# Nanobody design against a WSC domain-containing protein

A loop phenylalanine, set between nearby lysines, marks this site on the WSC domain-containing protein of Owenia fusiformis.

Target sequence: MIPTPICLAIVFYLGCFKDRAHVAGARDMDGLGLPHGFQHQEMTIEICTNYCRTRGFKYAGVQWAYSCYCADKFGKYGNAAESACKMACKGNPNQDCGGDERNGIFLVR

Starting nanobody: QVQLQESGGGLVQAGGSLRLSCAVSGISSSSYDLYWYRQAPGKQRELVAIINSYGFTGYADSAKGRFTISRDNTKNTVYLQMDNLKPEDTAVYYCNADYGRSDYWGQGTQVTVSS

Predicted complex (target, then binder):
Amino acid sequence: MIPTPICLAIVFYLGCFKDRAHVAGARDMDGLGLPHGFQHQEMTIEICTNYCRTRGFKYAGVQWAYSCYCADKFGKYGNAAESACKMACKGNPNQDCGGDERNGIFLVR
Amino acid sequence: QVQLQESGGGLVQAGGSLRLSCAVSGISSSSYDLYWYRQAPGKQRELVAIINSYGFTGYADSAKGRFTISRDNTKNTVYLQMDNLKPEDTAVYYCNADYGRSDYWGQGTQVTVSS
């Protein structure tokens, strides 16, 4: 059996960032054009970062345990305390998937 | 035409400091994200620091507390201040700008930290 080389996707955590969920068109990361992002009942960091990377985006943002946003820009509303991005991912309770109007943002090149 | 030019590299003893500069031309100040990467011999290129178009800064764990990225919009120049340098910081340092859908790279500047 020929071993398959592990191709590590380089992801880099940038921090916790504010978002605006309740005003149409105000999302910090709106590259998908989806008001509530890509949602997955078993969301993980890898699901979100792979989703954004394969679609050609530079950044992935996890929010609200199960939402994922992609964009080529981020940080319009500034940083938030890391404690605001500690909502456990629905698909992996050992991972942090943002918070209420808080994106945990990754560089996914 | 977009051009990035690094400067400020050199030989320094452990514990010392260097300030790298990336002079950017051909794109407007604050219209791009800028990254410092480094590559040591035989290793993959790694991200060191980012400054985005809104002024957010981020650092690799190896750089936190020792390196500071900053931008001077009047000179369209981004800096990497490197303090408390260690031999493992020895590498070629590259600046990389992302503007539109295009990637722009400088030529690299050598940093060598002797013990």

All structures and outcomes here are computed, with no experimental check. Numbering is sequential along each chain and follows no antibody scheme. Each candidate edits the reference, the best binder so far, and replaces it only by improving on it.

## 1. p.Phe56Leu

Binder Phe56, in CDR2, rests against target Leu14, Phe17, Phe74 and Asn79. The prediction for p.Phe56Leu is unfavorable. Of those target residues, leucine keeps only Phe17, adding Gly75 and Gly78. It probably covers this hydrophobic patch less well than the ring.

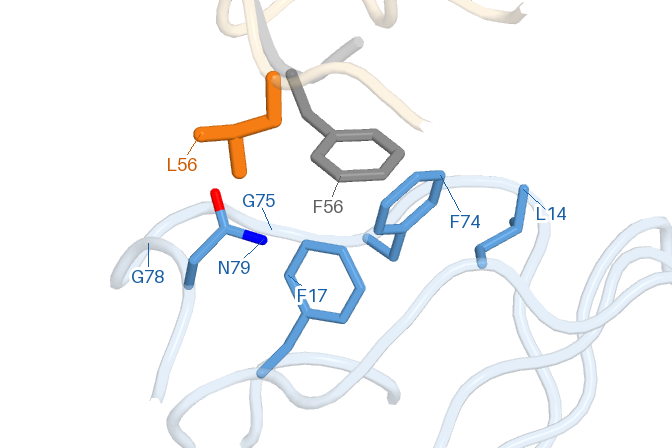
p.Phe56Leu near target Leu14, Phe17 and Phe74, with the old side chain gray, the new one orange and target residues blue. These views use one predicted model apiece and draw its polar contacts as dashes; some don't hold up in repeat predictions, and the text doesn't count them.

## 2. p.Ser31Asp

Binder Ser31, in CDR1, has no stable target contact. Given p.Ser31Asp, the candidate is expected to bind about as well as the reference, which stays. Aspartate finds no partner either.

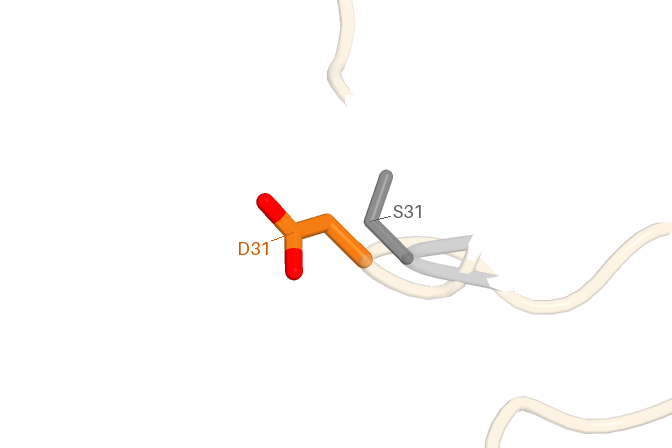
p.Ser31Asp, with no target residue close enough to draw.

## 3. p.Asp33Trp, p.Asn52Leu, p.Tyr54Leu, p.Phe56Asn

CDR1 Asp33 hydrogen-bonds to target Tyr59. In CDR2, Asn52 bonds to the backbone of target Phe74, Tyr54 lies along target Phe74 to Lys76, and Phe56 covers the hydrophobic patch. With these edits, the modelled binder holds the target far less firmly. No reliable pose emerges, so the cause cannot be singled out.

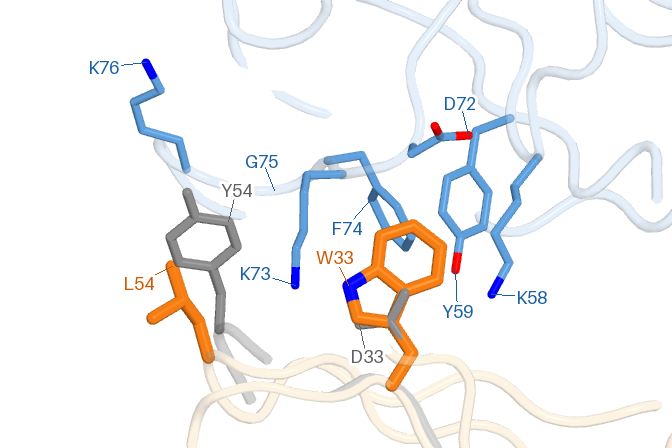
p.Asp33Trp and p.Tyr54Leu laid onto the reference pose, near target Tyr59 and Phe74.

## 4. p.Tyr35Asn, p.Tyr59His

CDR1 Tyr35 hydrogen-bonds to target Tyr59 and leans on target Leu107, while the binder's own Tyr59, in CDR2, grazes target Phe12. Under these edits, interaction is predicted to be disfavored. Binder His59 still grazes, Asn35 only brushes target Lys58, and binder Asp103 loses its salt bridge to target Arg109. Removing the ring at 35 may be the main cost.

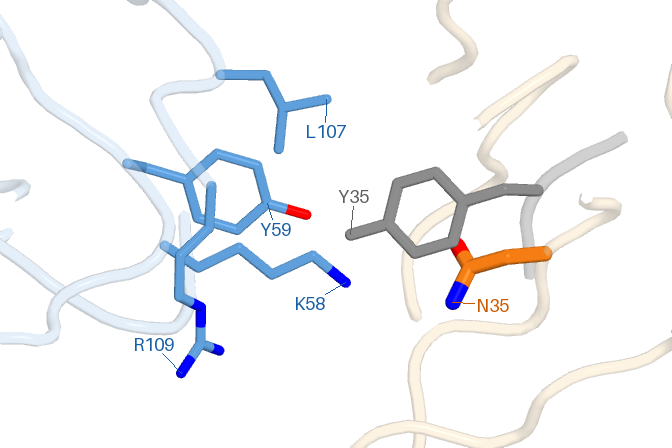
p.Tyr35Asn near target Lys58, Tyr59 and Leu107.

## 5. p.Ser31Pro, p.Tyr35Phe

Binder Ser31 has no partner, and Tyr35 meets target Tyr59 and Leu107. This candidate gains predicted affinity and becomes the reference. Binder Pro31 makes no steady contact, while Phe35 keeps target Leu107 without the hydrogen bond. The hydroxyl seems dispensable, but the contacts do not explain the gain.

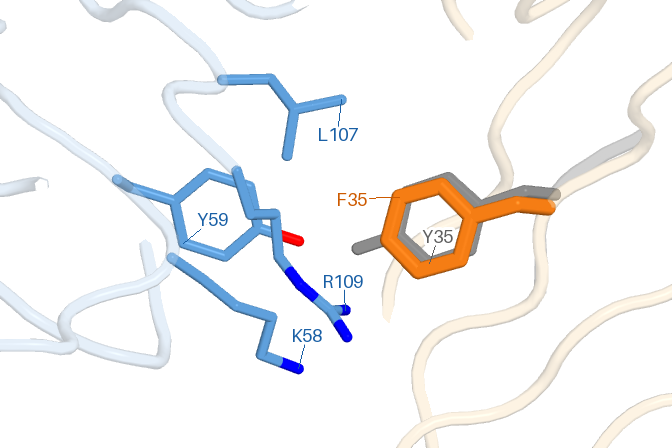
p.Tyr35Phe near target Tyr59 and Leu107.

## 6. p.Phe56Asn

Binder Phe56 now touches target Leu14, Phe17 and Phe74. The computed effect of p.Phe56Asn is strongly unfavorable. The pose shifts, and asparagine reaches only target Phe17 and Gly75. In this reference, a small polar group apparently cannot replace the ring's hydrophobic surface.

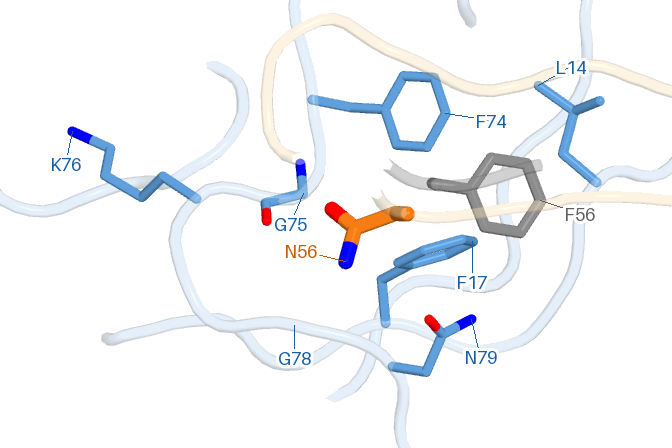
p.Phe56Asn near target Leu14, Phe17 and Phe74.

## 7. p.Ser28Ile, p.Pro31Asp, p.Phe56Asn, p.Asp98Tyr

CDR1 Ser28 and Pro31 lack steady contacts, binder Phe56 covers the hydrophobic patch, and CDR3 Asp98 pairs with target Lys58 and Arg109. Given these edits, the candidate is expected to surpass the reference in binding, and all four carry forward.

Binder Tyr98 lies against target Lys58 and Asp72 and hydrogen-bonds to target Asp72 and Arg109. New salt bridges join binder Asp31 to target Lys73 and binder Asp103 to target Lys58. Binder Ile50 trades target Tyr59 for Phe74, Asn56 keeps only target Phe17, and Ile28 stays free. The added contacts plausibly offset p.Phe56Asn, which is costly alone, though no single edit can take the credit.

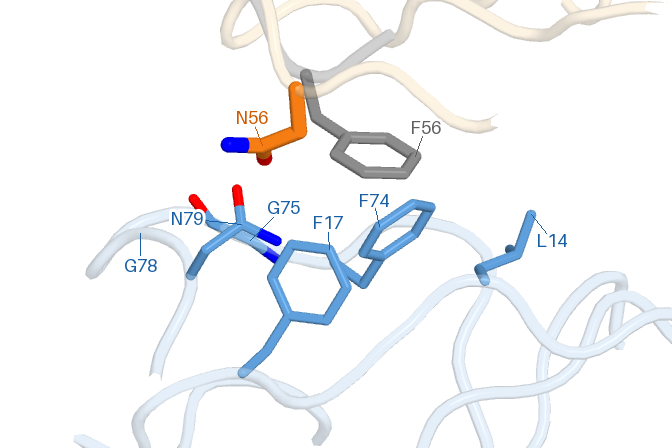
p.Phe56Asn beside target Leu14, Phe17 and Phe74.

## 8. p.Asp31Gln, p.Asp103Lys

Binder Asp31 pairs with target Lys73, and CDR3 Asp103 with target Lys58 and Arg109. With these edits, the binder is predicted to hold far less firmly. Its Gln31 has no partner, and Lys103 sits near both positive residues. Lost salt bridges and added repulsion are the likely causes.

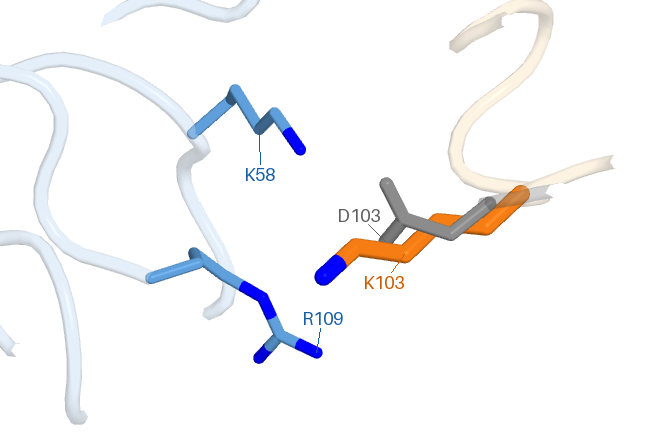
p.Asp103Lys near target Lys58 and Arg109.

## 9. p.Asp33Thr

Binder Asp33 hydrogen-bonds to target Tyr59. Under p.Asp33Thr, the modelled interaction is disfavored. Threonine hardly reaches that tyrosine, and binder Asn52 stops packing against target Phe74. The carboxylate probably offers the tyrosine hydroxyl a better-placed acceptor.

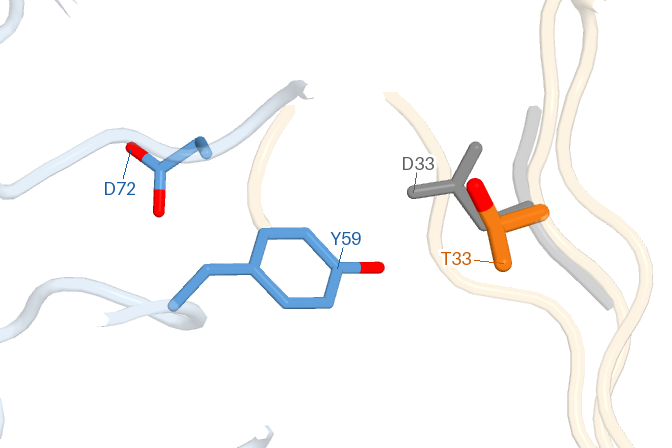
p.Asp33Thr near target Tyr59 and Asp72.

## 10. p.Arg101Thr, p.Asp103Tyr

CDR3 Arg101 pairs with target Asp72 and bonds to the backbone of target Gly56, while binder Asp103 pairs with target Lys58 and Arg109. The candidate loses much predicted affinity. Binder Thr101 is disengaged, Tyr103 merely rests on target Lys58, and Tyr98 leaves target Asp72. This suggests that the CDR3 contacts support one another.

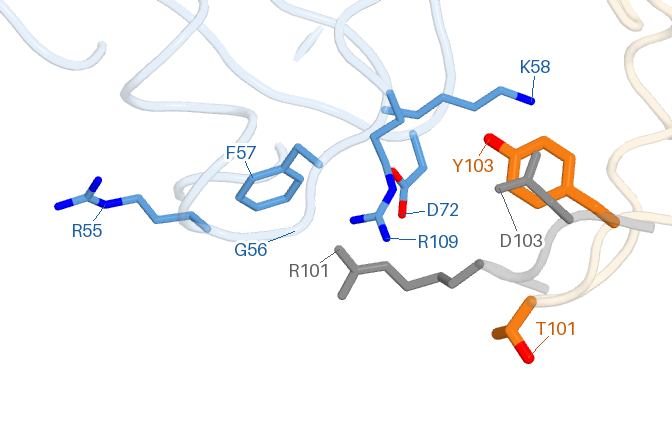
p.Arg101Thr and p.Asp103Tyr near target Lys58, Asp72 and Arg109.

## 11. p.Tyr54Glu, p.Asn56Phe, p.Tyr98Glu, p.Asp103Ala

Binder Tyr54 follows target Lys73 to Lys76, and Asn56 touches target Phe17. Binder Tyr98 and Asp103 both engage target Lys58 and Arg109. The prediction is strongly unfavorable. In a shifted pose, binder Glu54 only skims the loop and Ala103 has no partner. Salt bridges from binder Glu98 and wider contact from Phe56 apparently cannot compensate.

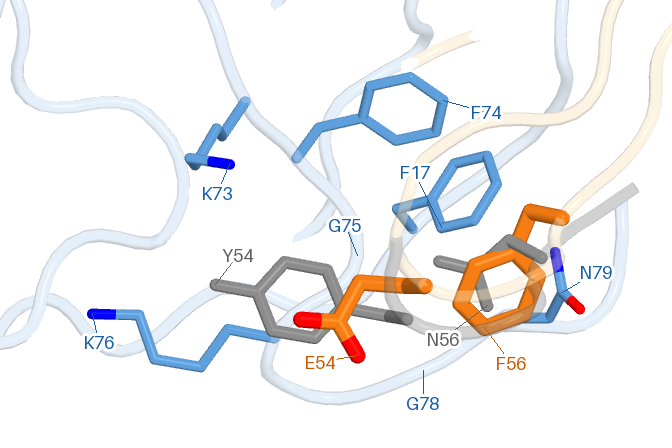
p.Asn56Phe and p.Tyr54Glu near target Phe17, Phe74 and Gly75.

## 12. p.Phe35Ile, p.Tyr98Asn, p.Arg101Val, p.Asp103Asn

Binder Phe35 touches target Lys58, Tyr59 and Leu107, while the three CDR3 residues engage the target's charged cluster of Lys58, Asp72 and Arg109. Given these edits, binding is expected to fall far short of the reference. The pose moves, binder Ile35 just brushes target Leu107, and the edited CDR3 positions retain only target Lys58. Losing the charge pairs probably contributes.

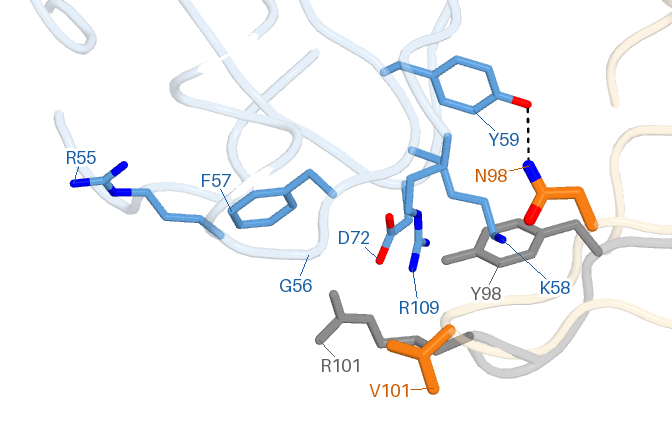
p.Tyr98Asn and p.Arg101Val near target Lys58, Asp72 and Arg109.

## 13. p.Asp33Gln, p.Tyr59Ile, p.Arg101Lys, p.Asp103Ser

Binder Asp33 bonds to target Tyr59, binder Tyr59 grazes target Phe12, and Arg101 and Asp103 pair with the charged cluster. With these edits, the modelled binder holds less firmly. Its Gln33 keeps the hydrogen bond and adds one to the backbone of target Asp72, and Ile59 still grazes. Binder Lys101 and Ser103 lack partners and Tyr98 loses its hydrogen bonds, so the cost likely lies in CDR3.

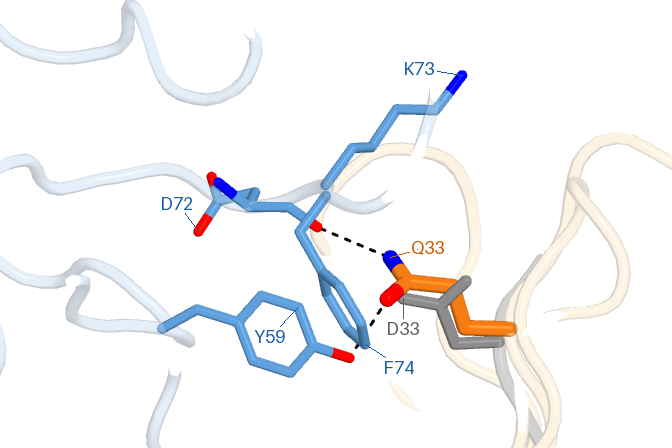
p.Asp33Gln near target Tyr59 and Asp72.

## 14. p.Phe35Leu, p.Ile50Leu, p.Asn52Asp, p.Asp103Ser

Binder Phe35 and Asp103 share target Lys58, CDR2 Ile50 touches target Leu14 and Phe74, and Asn52 bonds to the latter's backbone. Under these edits, interaction is predicted to be strongly disfavored. The binder's placement is uncertain, leaving no contacts to explain the loss.

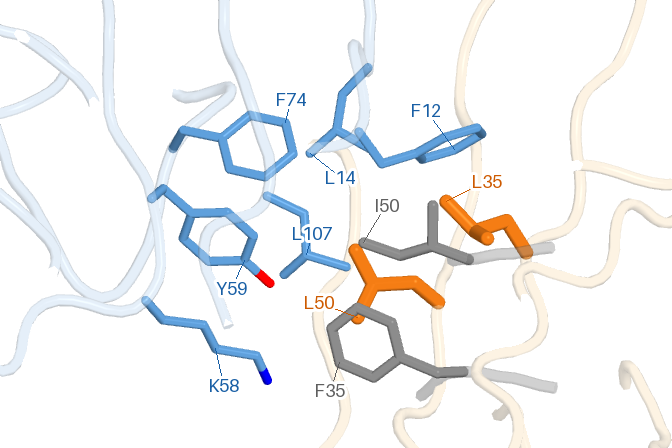
p.Ile50Leu and p.Phe35Leu near target Leu14, Phe74 and Leu107.

## 15. p.Asp33Trp, p.Tyr54Val, p.Tyr59Ile, p.Tyr98Arg

Binder Asp33, Tyr54, Tyr59 and Tyr98 respectively meet the target's Tyr59, Phe74 loop, Phe12 (lightly) and charged cluster. The candidate's computed affinity drops sharply, and no dependable pose results. Crowding by tryptophan or repulsion of arginine is possible, but neither is isolated.

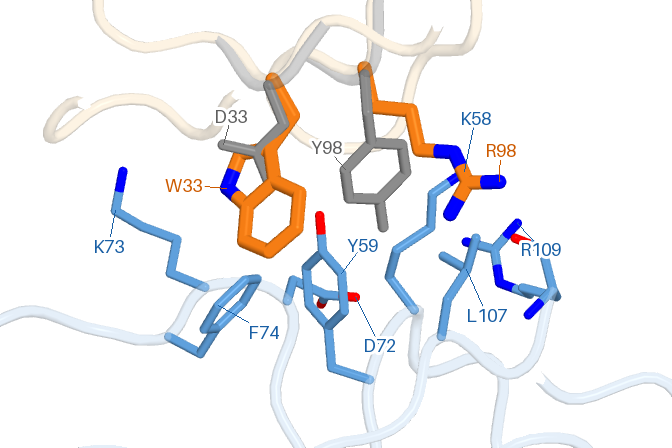
p.Tyr98Arg and p.Asp33Trp laid onto the reference pose, near target Lys58, Tyr59 and Arg109.

## 16. p.Asp33Tyr, p.Tyr54Phe, p.Asn56Asp, p.Tyr59Leu

Binder Asp33, Tyr54 and Tyr59 have those same partners, and Asn56 touches target Phe17. The predicted effect is strongly unfavorable, without a trustworthy pose. As in candidates 3 and 15, a bulky ring replaces binder Asp33, which hints at limited room, although other edits accompany it each time.

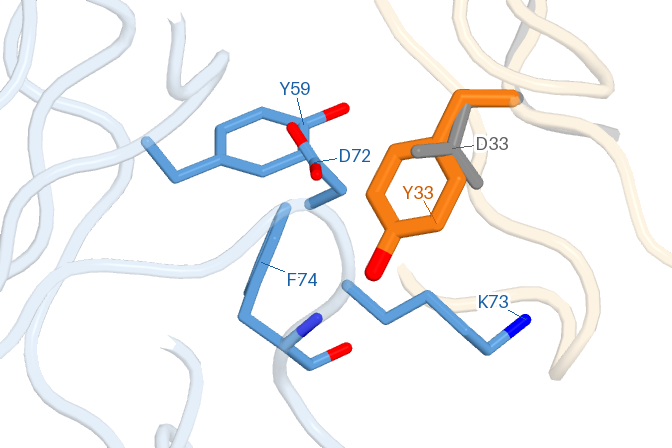
p.Asp33Tyr laid onto the reference pose, near target Tyr59 and Asp72.

## 17. p.Gly58Ala

Binder Gly58, in CDR2, has no lasting target contact. Given p.Gly58Ala, the candidate is expected to surpass the reference in binding, and it takes its place. The new methyl group meets target Leu14, probably filling a small hydrophobic gap.

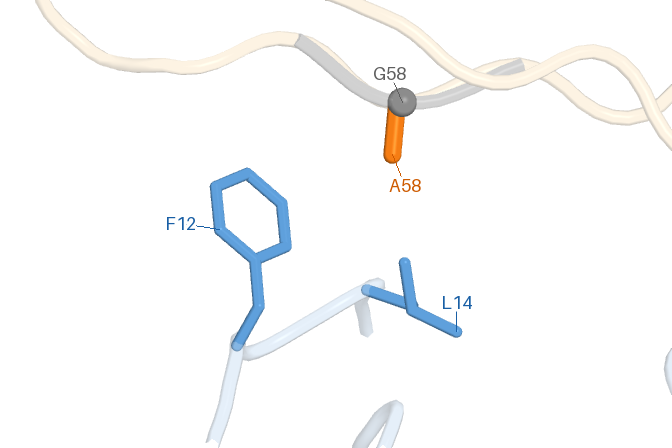
p.Gly58Ala near target Phe12 and Leu14.

## What the target wants

Candidate 17 is the best overall, with predicted binding far better than the start. It carries p.Ser28Ile, p.Ser31Asp, p.Tyr35Phe, p.Phe56Asn, p.Gly58Ala and p.Asp98Tyr.

Final nanobody: QVQLQESGGGLVQAGGSLRLSCAVSGIISSDYDLFWYRQAPGKQRELVAIINSYGNTAYADSAKGRFTISRDNTKNTVYLQMDNLKPEDTAVYYCNAYYGRSDYWGQGTQVTVSS

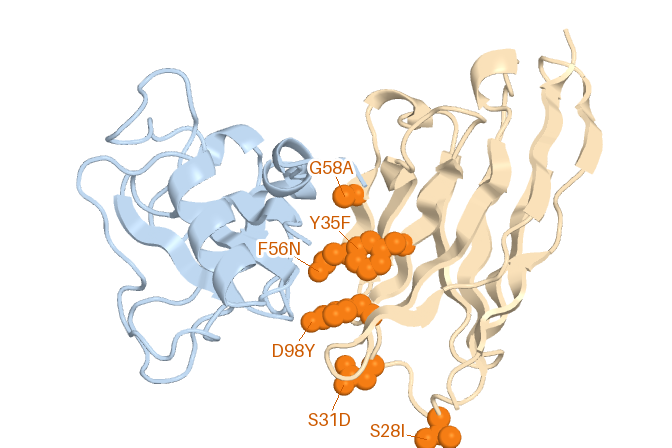
The final complex, with the target pale blue, the binder pale orange and side chains that differ from the start as orange spheres.

The predictions favor a CDR3 that complements the target's charged cluster: binder Asp103 against target Lys58, Arg101 against target Asp72, and Tyr98 bonding to target Asp72 and Arg109. This evidence comes from combined edits. Binder Asp31 can pair with target Lys73, though it changes little alone in the starting design.

Elsewhere they favor a compact acceptor, binder Asp33, for target Tyr59, and a ring, Phe35, over target Leu107. Binder Ile50, Asn52 and Tyr54 supply packing and a backbone hydrogen bond around target Phe74. Small, nonpolar Ala58 suits target Leu14, and framework Leu47 and Ala60 cover target Phe12.

The predictions argue against threonine or bulky rings at binder position 33, removing the CDR3 charge pairs, and placing lysine at 103. They also discourage shrinking binder Phe56 unless other contacts make up for it.